Engineer: The target is a bacterial excisionase family DNA binding protein, or possibly one domain of it: MALTPTKPDPYWVTINQAANVARCHANTIRNLIASGQLPASRIGSRIIRIDKNDLDALFTPVVGGEFSVWNR

The starting minibinder is: SKLMEIATHVLILLRLIYRLAKSPKGVKVAEDLANDAEHNAKEAEAILKASGGSSSEAKEIVKIAKEKAKEGRQIVKDAKKRFANS

Predicted structure:
Amino acid sequence: MALTPTKPDPYWVTINQAANVARCHANTIRNLIASGQLPASRIGSRIIRIDKNDLDALFTPVVGGEFSVWNR
Amino acid sequence: SKLMEIATHVLILLRLIYRLAKSPKGVKVAEDLANDAEHNAKEAEAILKASGGSSSEAKEIVKIAKEKAKEGRQIVKDAKKRFANS
């Protein structure tokens, strides 16, 4: 009955696509990758892809607290 | 809904700023995030102004976004001062 929890299939996005989704400048995304905060895959020296699932996990909404104010 | 989405992102960025401002490496990224939060708060304010500044709910959402973006900037400033002496 129990399904083994697994990471969802990757959904690869570019740095610019990630920046748009996260409402950040592309340089913020690059620096999150460089600092080890955001995983990324590199294909050769020039091509970087980000799994959107990792992006979403990093930019998870605040639970409780301030968000509860928005809900009244 | 657009204002709520933008304000939500400002809160997300603020959470990241808090988390990252605890180390010298993290402060550098936290500054980028603070810049991004301020940009989002300005976008929200522009949307409110374009709508004629209509509802008290919309005004409050934008007020919170601006306040949280300012909070993020302050966290970065304080952290830079803290680590500059280390």

Where do they meet?

Analyst: Binder helix 1 runs along target A22, R23, L58 to V62, F67 and W70. Helix 2 meets target R23 to H25, T28, N31 and L32, and helix 3 reaches W70. Every structure and outcome here is computed, with no assay behind it.

Engineer: Binder L20 packs on target Q37, and K68 has no steady contact. Does L20T+K68R favour binding or disfavour it?

Analyst: Neither, the prediction suggests, so the start remains the running best. T20 still meets Q37. R68 hydrogen-bonds to the backbone of target R72, but nearby like charges may cancel the benefit.

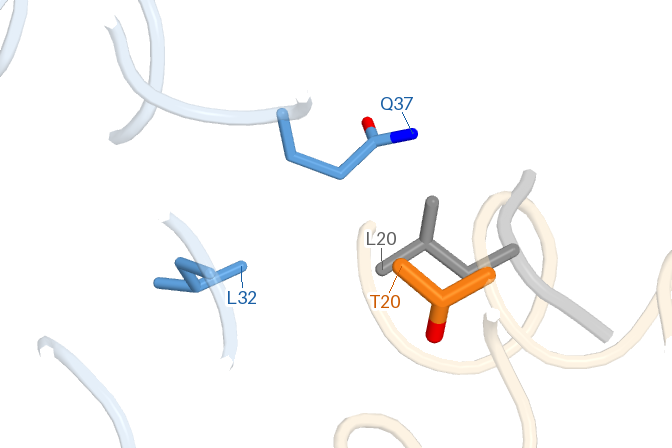
L20T beside target L32 and Q37, with the old side chain gray, the new one orange and target residues blue. Dashes in these pictures mark polar contacts in a single prediction; some don't hold up in repeat predictions, and the text doesn't count them.

Engineer: Binder R19 grazes target L58; D32 packs on target T28 and hydrogen-bonds to N31. True or false: R19Y+D32L would outperform the running best.

Analyst: False, they are predicted to tie. The leucine packs on T28 and N31, perhaps offsetting the lost bond. Y19 finds no steady partner, and packing on target W70 thins.

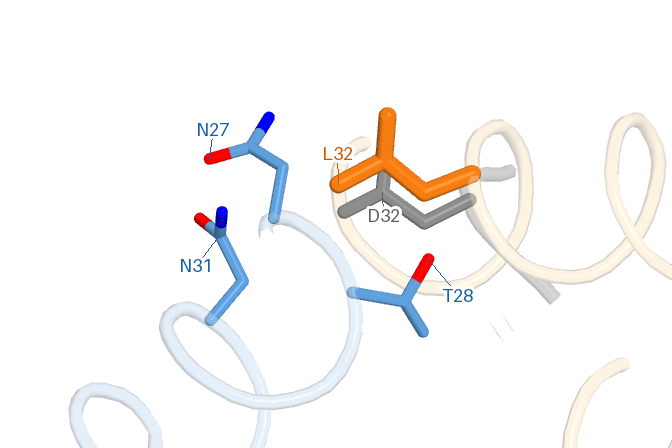
D32L with target N27, T28 and N31.

Engineer: Binder R15 rests on target V62, and L33 on target T28. Tell me plainly whether R15Y+L33Q helps or harms.

Analyst: It harms predicted binding badly, leaving no reliable pose. Polar glutamine may suit leucine's spot poorly, or tyrosine may lack arginine's flexibility.

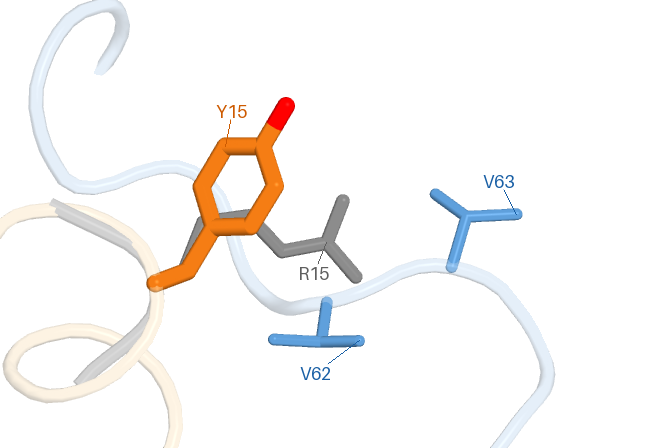
R15Y laid onto the earlier pose, near target V62 and V63.

Engineer: Binder V29 packs on target N31 and L32, near binder D32's bond to N31. True or false: V29L+D32Y would cost some binding.

Analyst: True, a large loss is predicted, and the placement becomes uncertain. Both side chains grow, so crowding against the target helix is plausible.

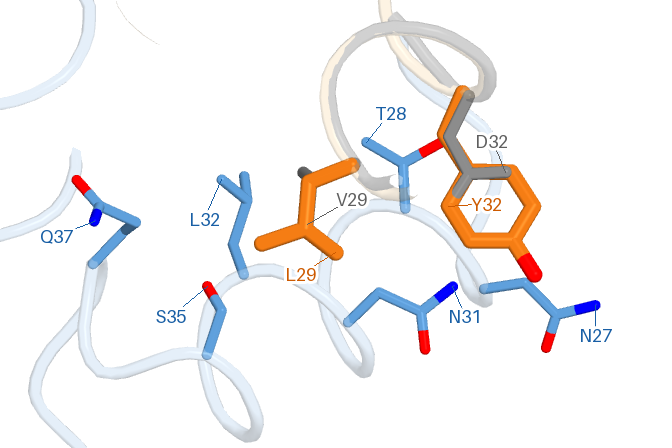
V29L+D32Y laid onto the earlier pose, by target T28, N31 and L32.

Engineer: Binder T8 packs on target F67, while E57 has no steady contact. Does T8N+E57K favour binding or disfavour it?

Analyst: It favours predicted binding and becomes the running best. N8 only brushes F67 and K57 holds nothing steadily, so their contacts don't explain it. Elsewhere, binder H9 gains a hydrogen bond to target A22's backbone, and K2 no longer sits near the like-charged target R23.

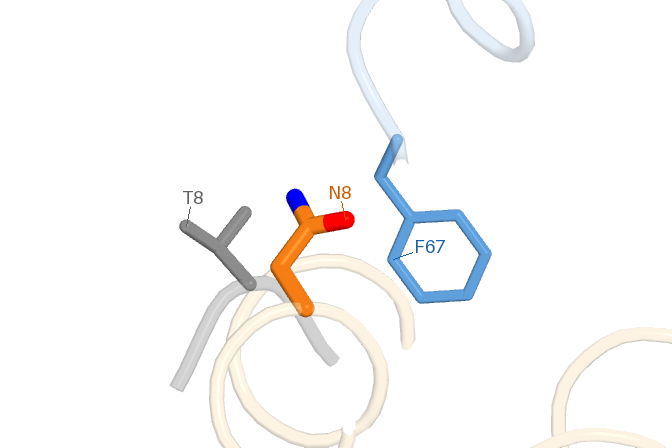
T8N next to target F67.

Engineer: Binder M4 packs on target W70. H9 has that A22 bond and packs on target A22 and R23. True or false: M4F+H9Y would outperform the running best.

Analyst: True in the prediction, and both carry forward. Y9 keeps the packing and bonds to target V21's backbone, while F4 loses W70. Tyrosine's longer reach may be the advantage, though this variant doesn't isolate it.

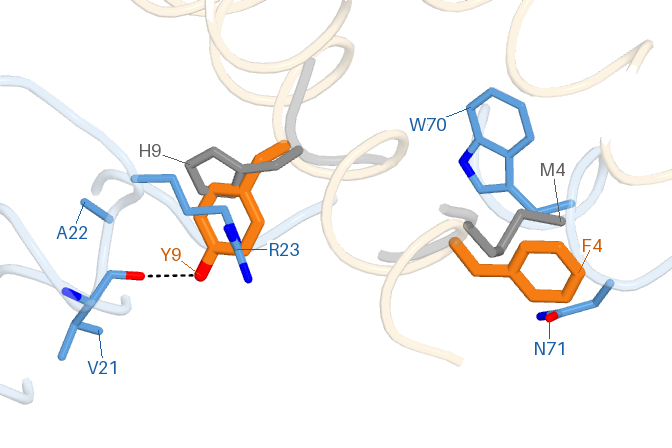
H9Y+M4F with target V21, A22, R23 and W70.

Engineer: Binder I12 packs on target F59 and P61, and K57 now hydrogen-bonds to target R72's backbone. Does I12V+K57F help or harm?

Analyst: It harms greatly in the model, which finds no dependable pose. Valine may underfill the hydrophobic contact, and phenylalanine cannot make lysine's bond.

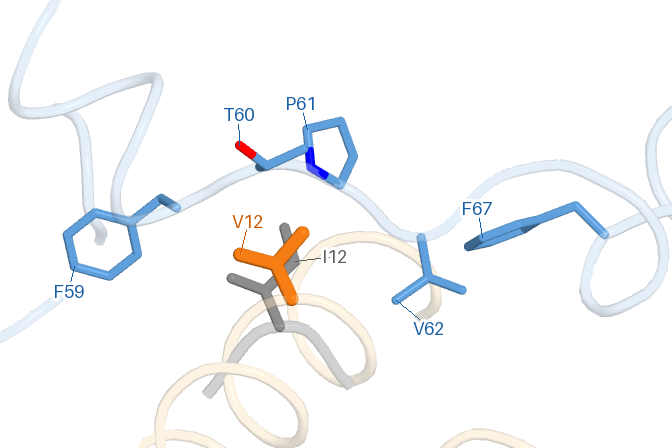
I12V against target F59, P61 and F67.

Engineer: Binder R19 skims target L58, and K57 has its R72 bond. True or false: R19K+K57E would cost some binding.

Analyst: True, predicted binding drops. K19 still skims L58, but E57 loses the bond. That is the likelier cause, since glutamate cannot donate to a backbone carbonyl.

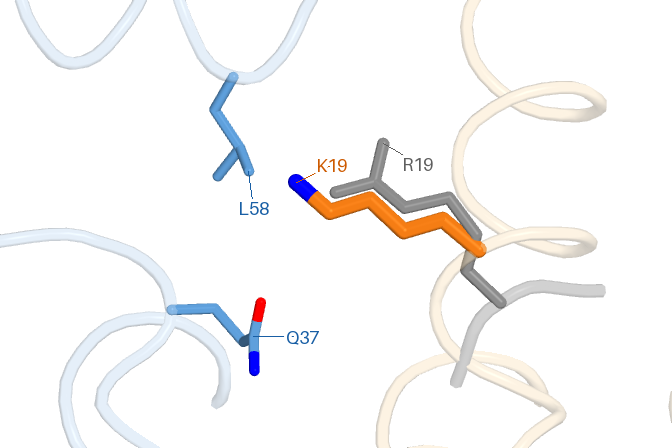
R19K near target Q37 and L58.

Engineer: Binder E5 has no steady contact; L13 packs on target F59. Does E5Q+L13V favour binding or disfavour it?

Analyst: It strongly disfavours predicted binding, with no trustworthy pose. Valine may be too short to reach F59, and it suits helices less well.

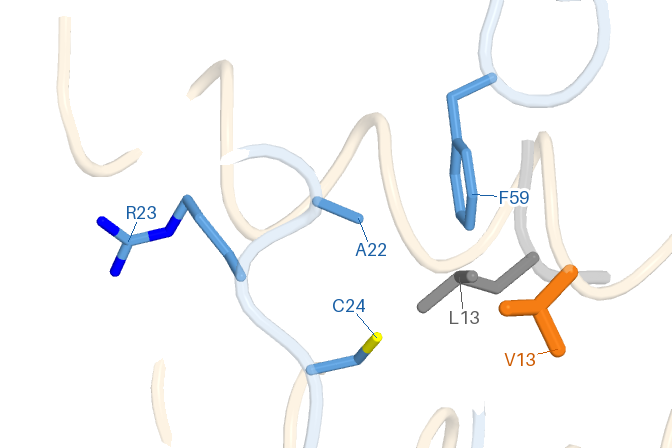
L13V beside target A22, R23 and F59.

Engineer: Binder Y9 bonds to target V21 and packs on A22 and R23; L20 meets target Q37. True or false: Y9L+L20Y would outperform the running best.

Analyst: False, it is predicted to fall far behind, without a settled pose. Leucine cannot make the side-chain hydrogen bond, and tyrosine may be too bulky beside Q37.

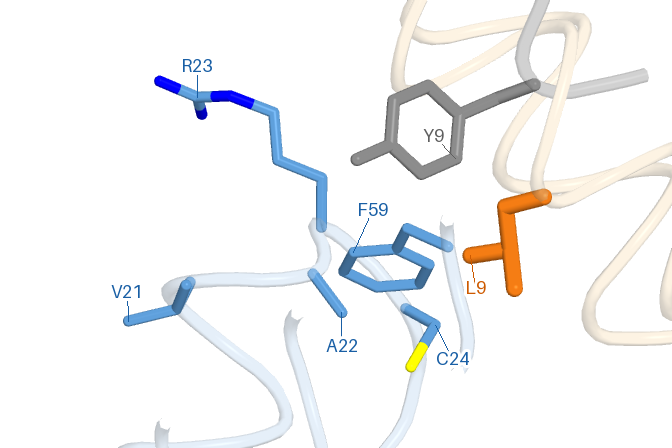
Y9L with target V21, A22 and R23.

Engineer: Binder N40 packs on target R23 and bonds to its backbone, as K57 bonds to R72's. Tell me whether N40E+K57D helps or harms.

Analyst: It harms severely, by prediction, and no pose is convincing. Acids might seem to suit arginines, but these bonds involve backbone, and both replacements remove hydrogen-bond donors.

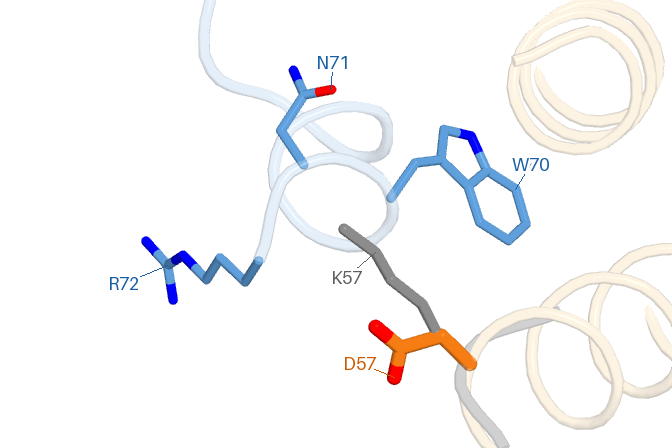
K57D laid onto the earlier pose, near target W70, N71 and R72.

Engineer: Binder N40 holds target R23, while I61 currently has no steady contact. True or false: N40Y+I61W would cost some binding.

Analyst: True, the modelled loss is large and the pose unresolved. Tyrosine probably cannot reproduce asparagine's short-range bond, though tryptophan could also disturb the binder's fold.

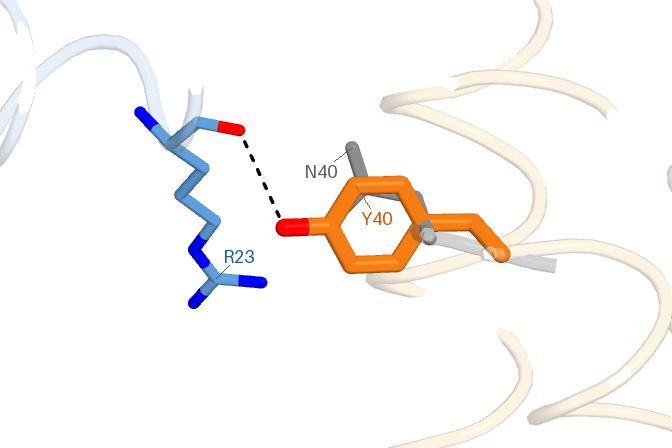
N40Y beside target R23.

Engineer: Binder N8 lightly touches target F67 and W70, and I12 sits on target F59 and P61. Does N8D+I12Y favour binding or disfavour it?

Analyst: It disfavours predicted binding heavily, with no firm placement. Tyrosine may overfill isoleucine's space, and aspartate would bring charge near aromatic rings.

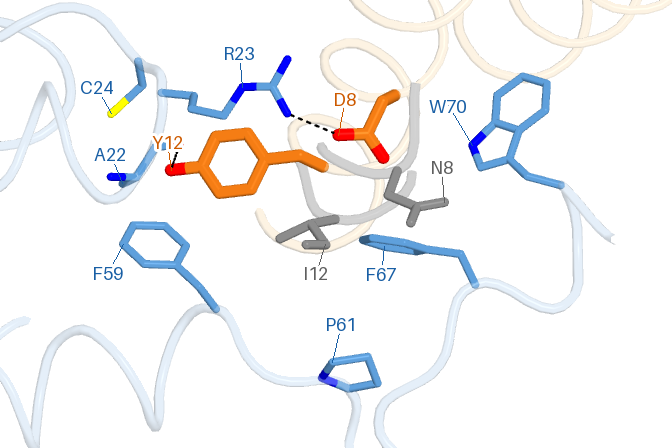
I12Y+N8D among target F59, P61, F67 and W70.

Engineer: Binder F4 lacks a steady contact, and L13 packs on target F59. True or false: F4M+L13H would outperform the running best.

Analyst: True, it is predicted to bind better, and both are kept. M4 regains target W70. H13 retains F59, adds packing on target R23 and hydrogen-bonds to A22's backbone, while binder I12 and R15 gain target T60. Histidine plausibly suits this partly polar spot, but methionine may share the credit.

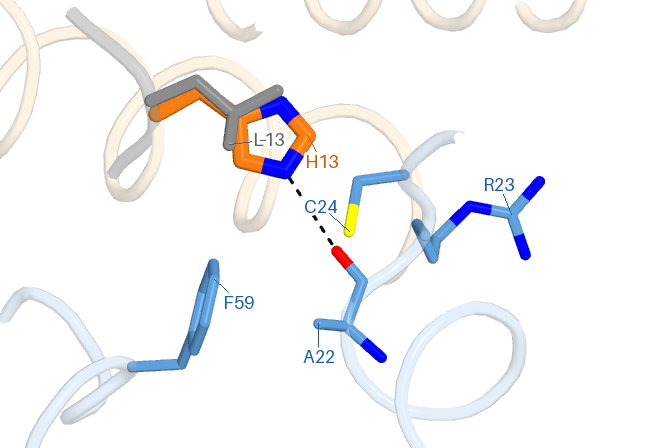
L13H with target A22, R23 and F59.

Engineer: Binder V29 lies on target N31 and L32; K59 has no steady contact. Plainly, does V29A+K59I help or harm?

Analyst: Neither, really, in the prediction, so it isn't kept. A29 holds both contacts, suggesting a small side chain suffices, and I59 finds none. Binder M4 and A7 gain target F67, while A7 and N8 lose contacts with W70.

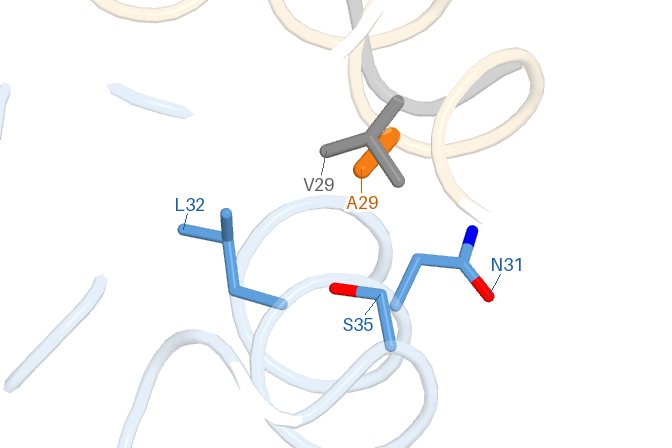
V29A by target N31, L32 and S35.

Engineer: Binder L14 has no steady contact, and L20 rests on target Q37. True or false: L14Y+L20I would cost some binding.

Analyst: False, predicted binding is retained, and the running best stands. Y14 engages nothing steadily, and I20 keeps Q37, probably because its size matches leucine's.

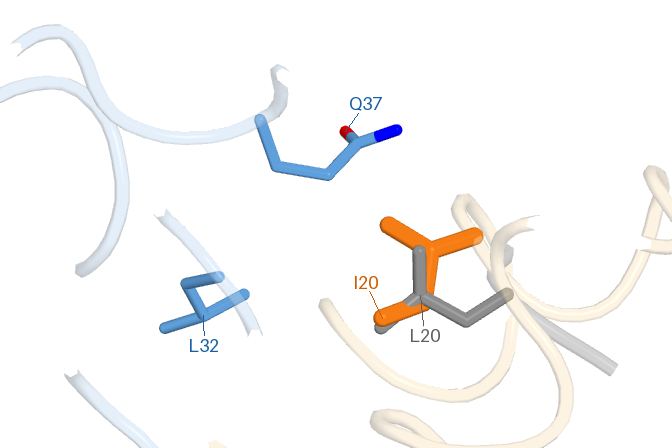
L20I near target L32 and Q37.

Engineer: Neither binder K59 nor S86 steadily touches the target. Does K59I+S86Q favour binding or disfavour it?

Analyst: Neither, it seems from the prediction. The new residues also make no steady contact, which likely explains the tie.

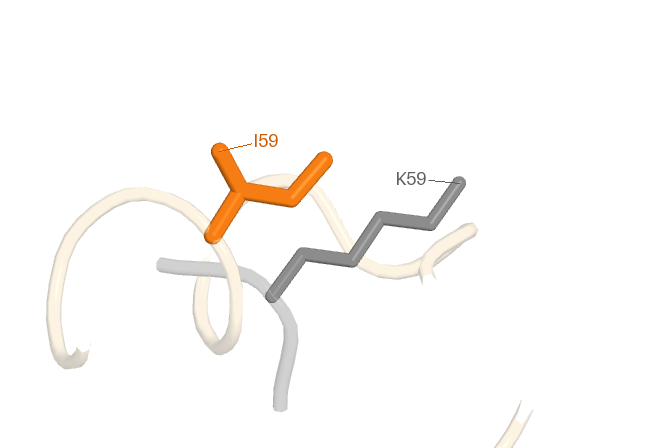
K59I, with no target residue close enough to draw.

Engineer: Which design is best overall?

Analyst: The one with T8N+H9Y+L13H+E57K, predicted to bind far better than the start: SKLMEIANYVLIHLRLIYRLAKSPKGVKVAEDLANDAEHNAKEAEAILKASGGSSSKAKEIVKIAKEKAKEGRQIVKDAKKRFANS

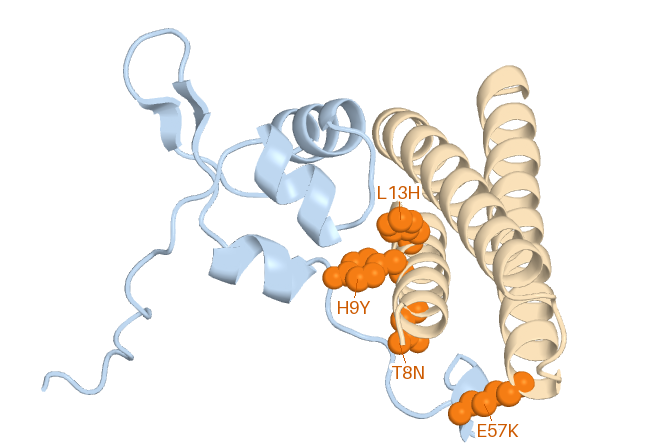
The final complex, target pale blue and binder pale orange, with changed side chains as orange spheres.

Engineer: So what does this target want?

Analyst: The predictions favour hydrophobic packing bordered by hydrogen bonds to exposed target backbone. Binder I12 and L16 cover the patch around target F59, and M4, A7, L11, I61 and I64 surround W70, to which N8 hydrogen-bonds. Binder Y9 and H13 supply rings that both pack and bond, reaching the backbone of target V21 and A22, while R15 bonds to T60's.

On helix 2, binder D36 bonds to target H25 and T28, N40 bonds to R23, and E43 forms a salt bridge with R23. Binder positions 20 and 29 tolerate modest or small side chains.

Replacements came in pairs, so individual blame is uncertain. Still, the predictions argue against resizing binder I12, shortening position 13 to valine, losing the hydrogen-bond donors at 9, 40 or 57, or adding bulk at 20 or at 29 and 32 together.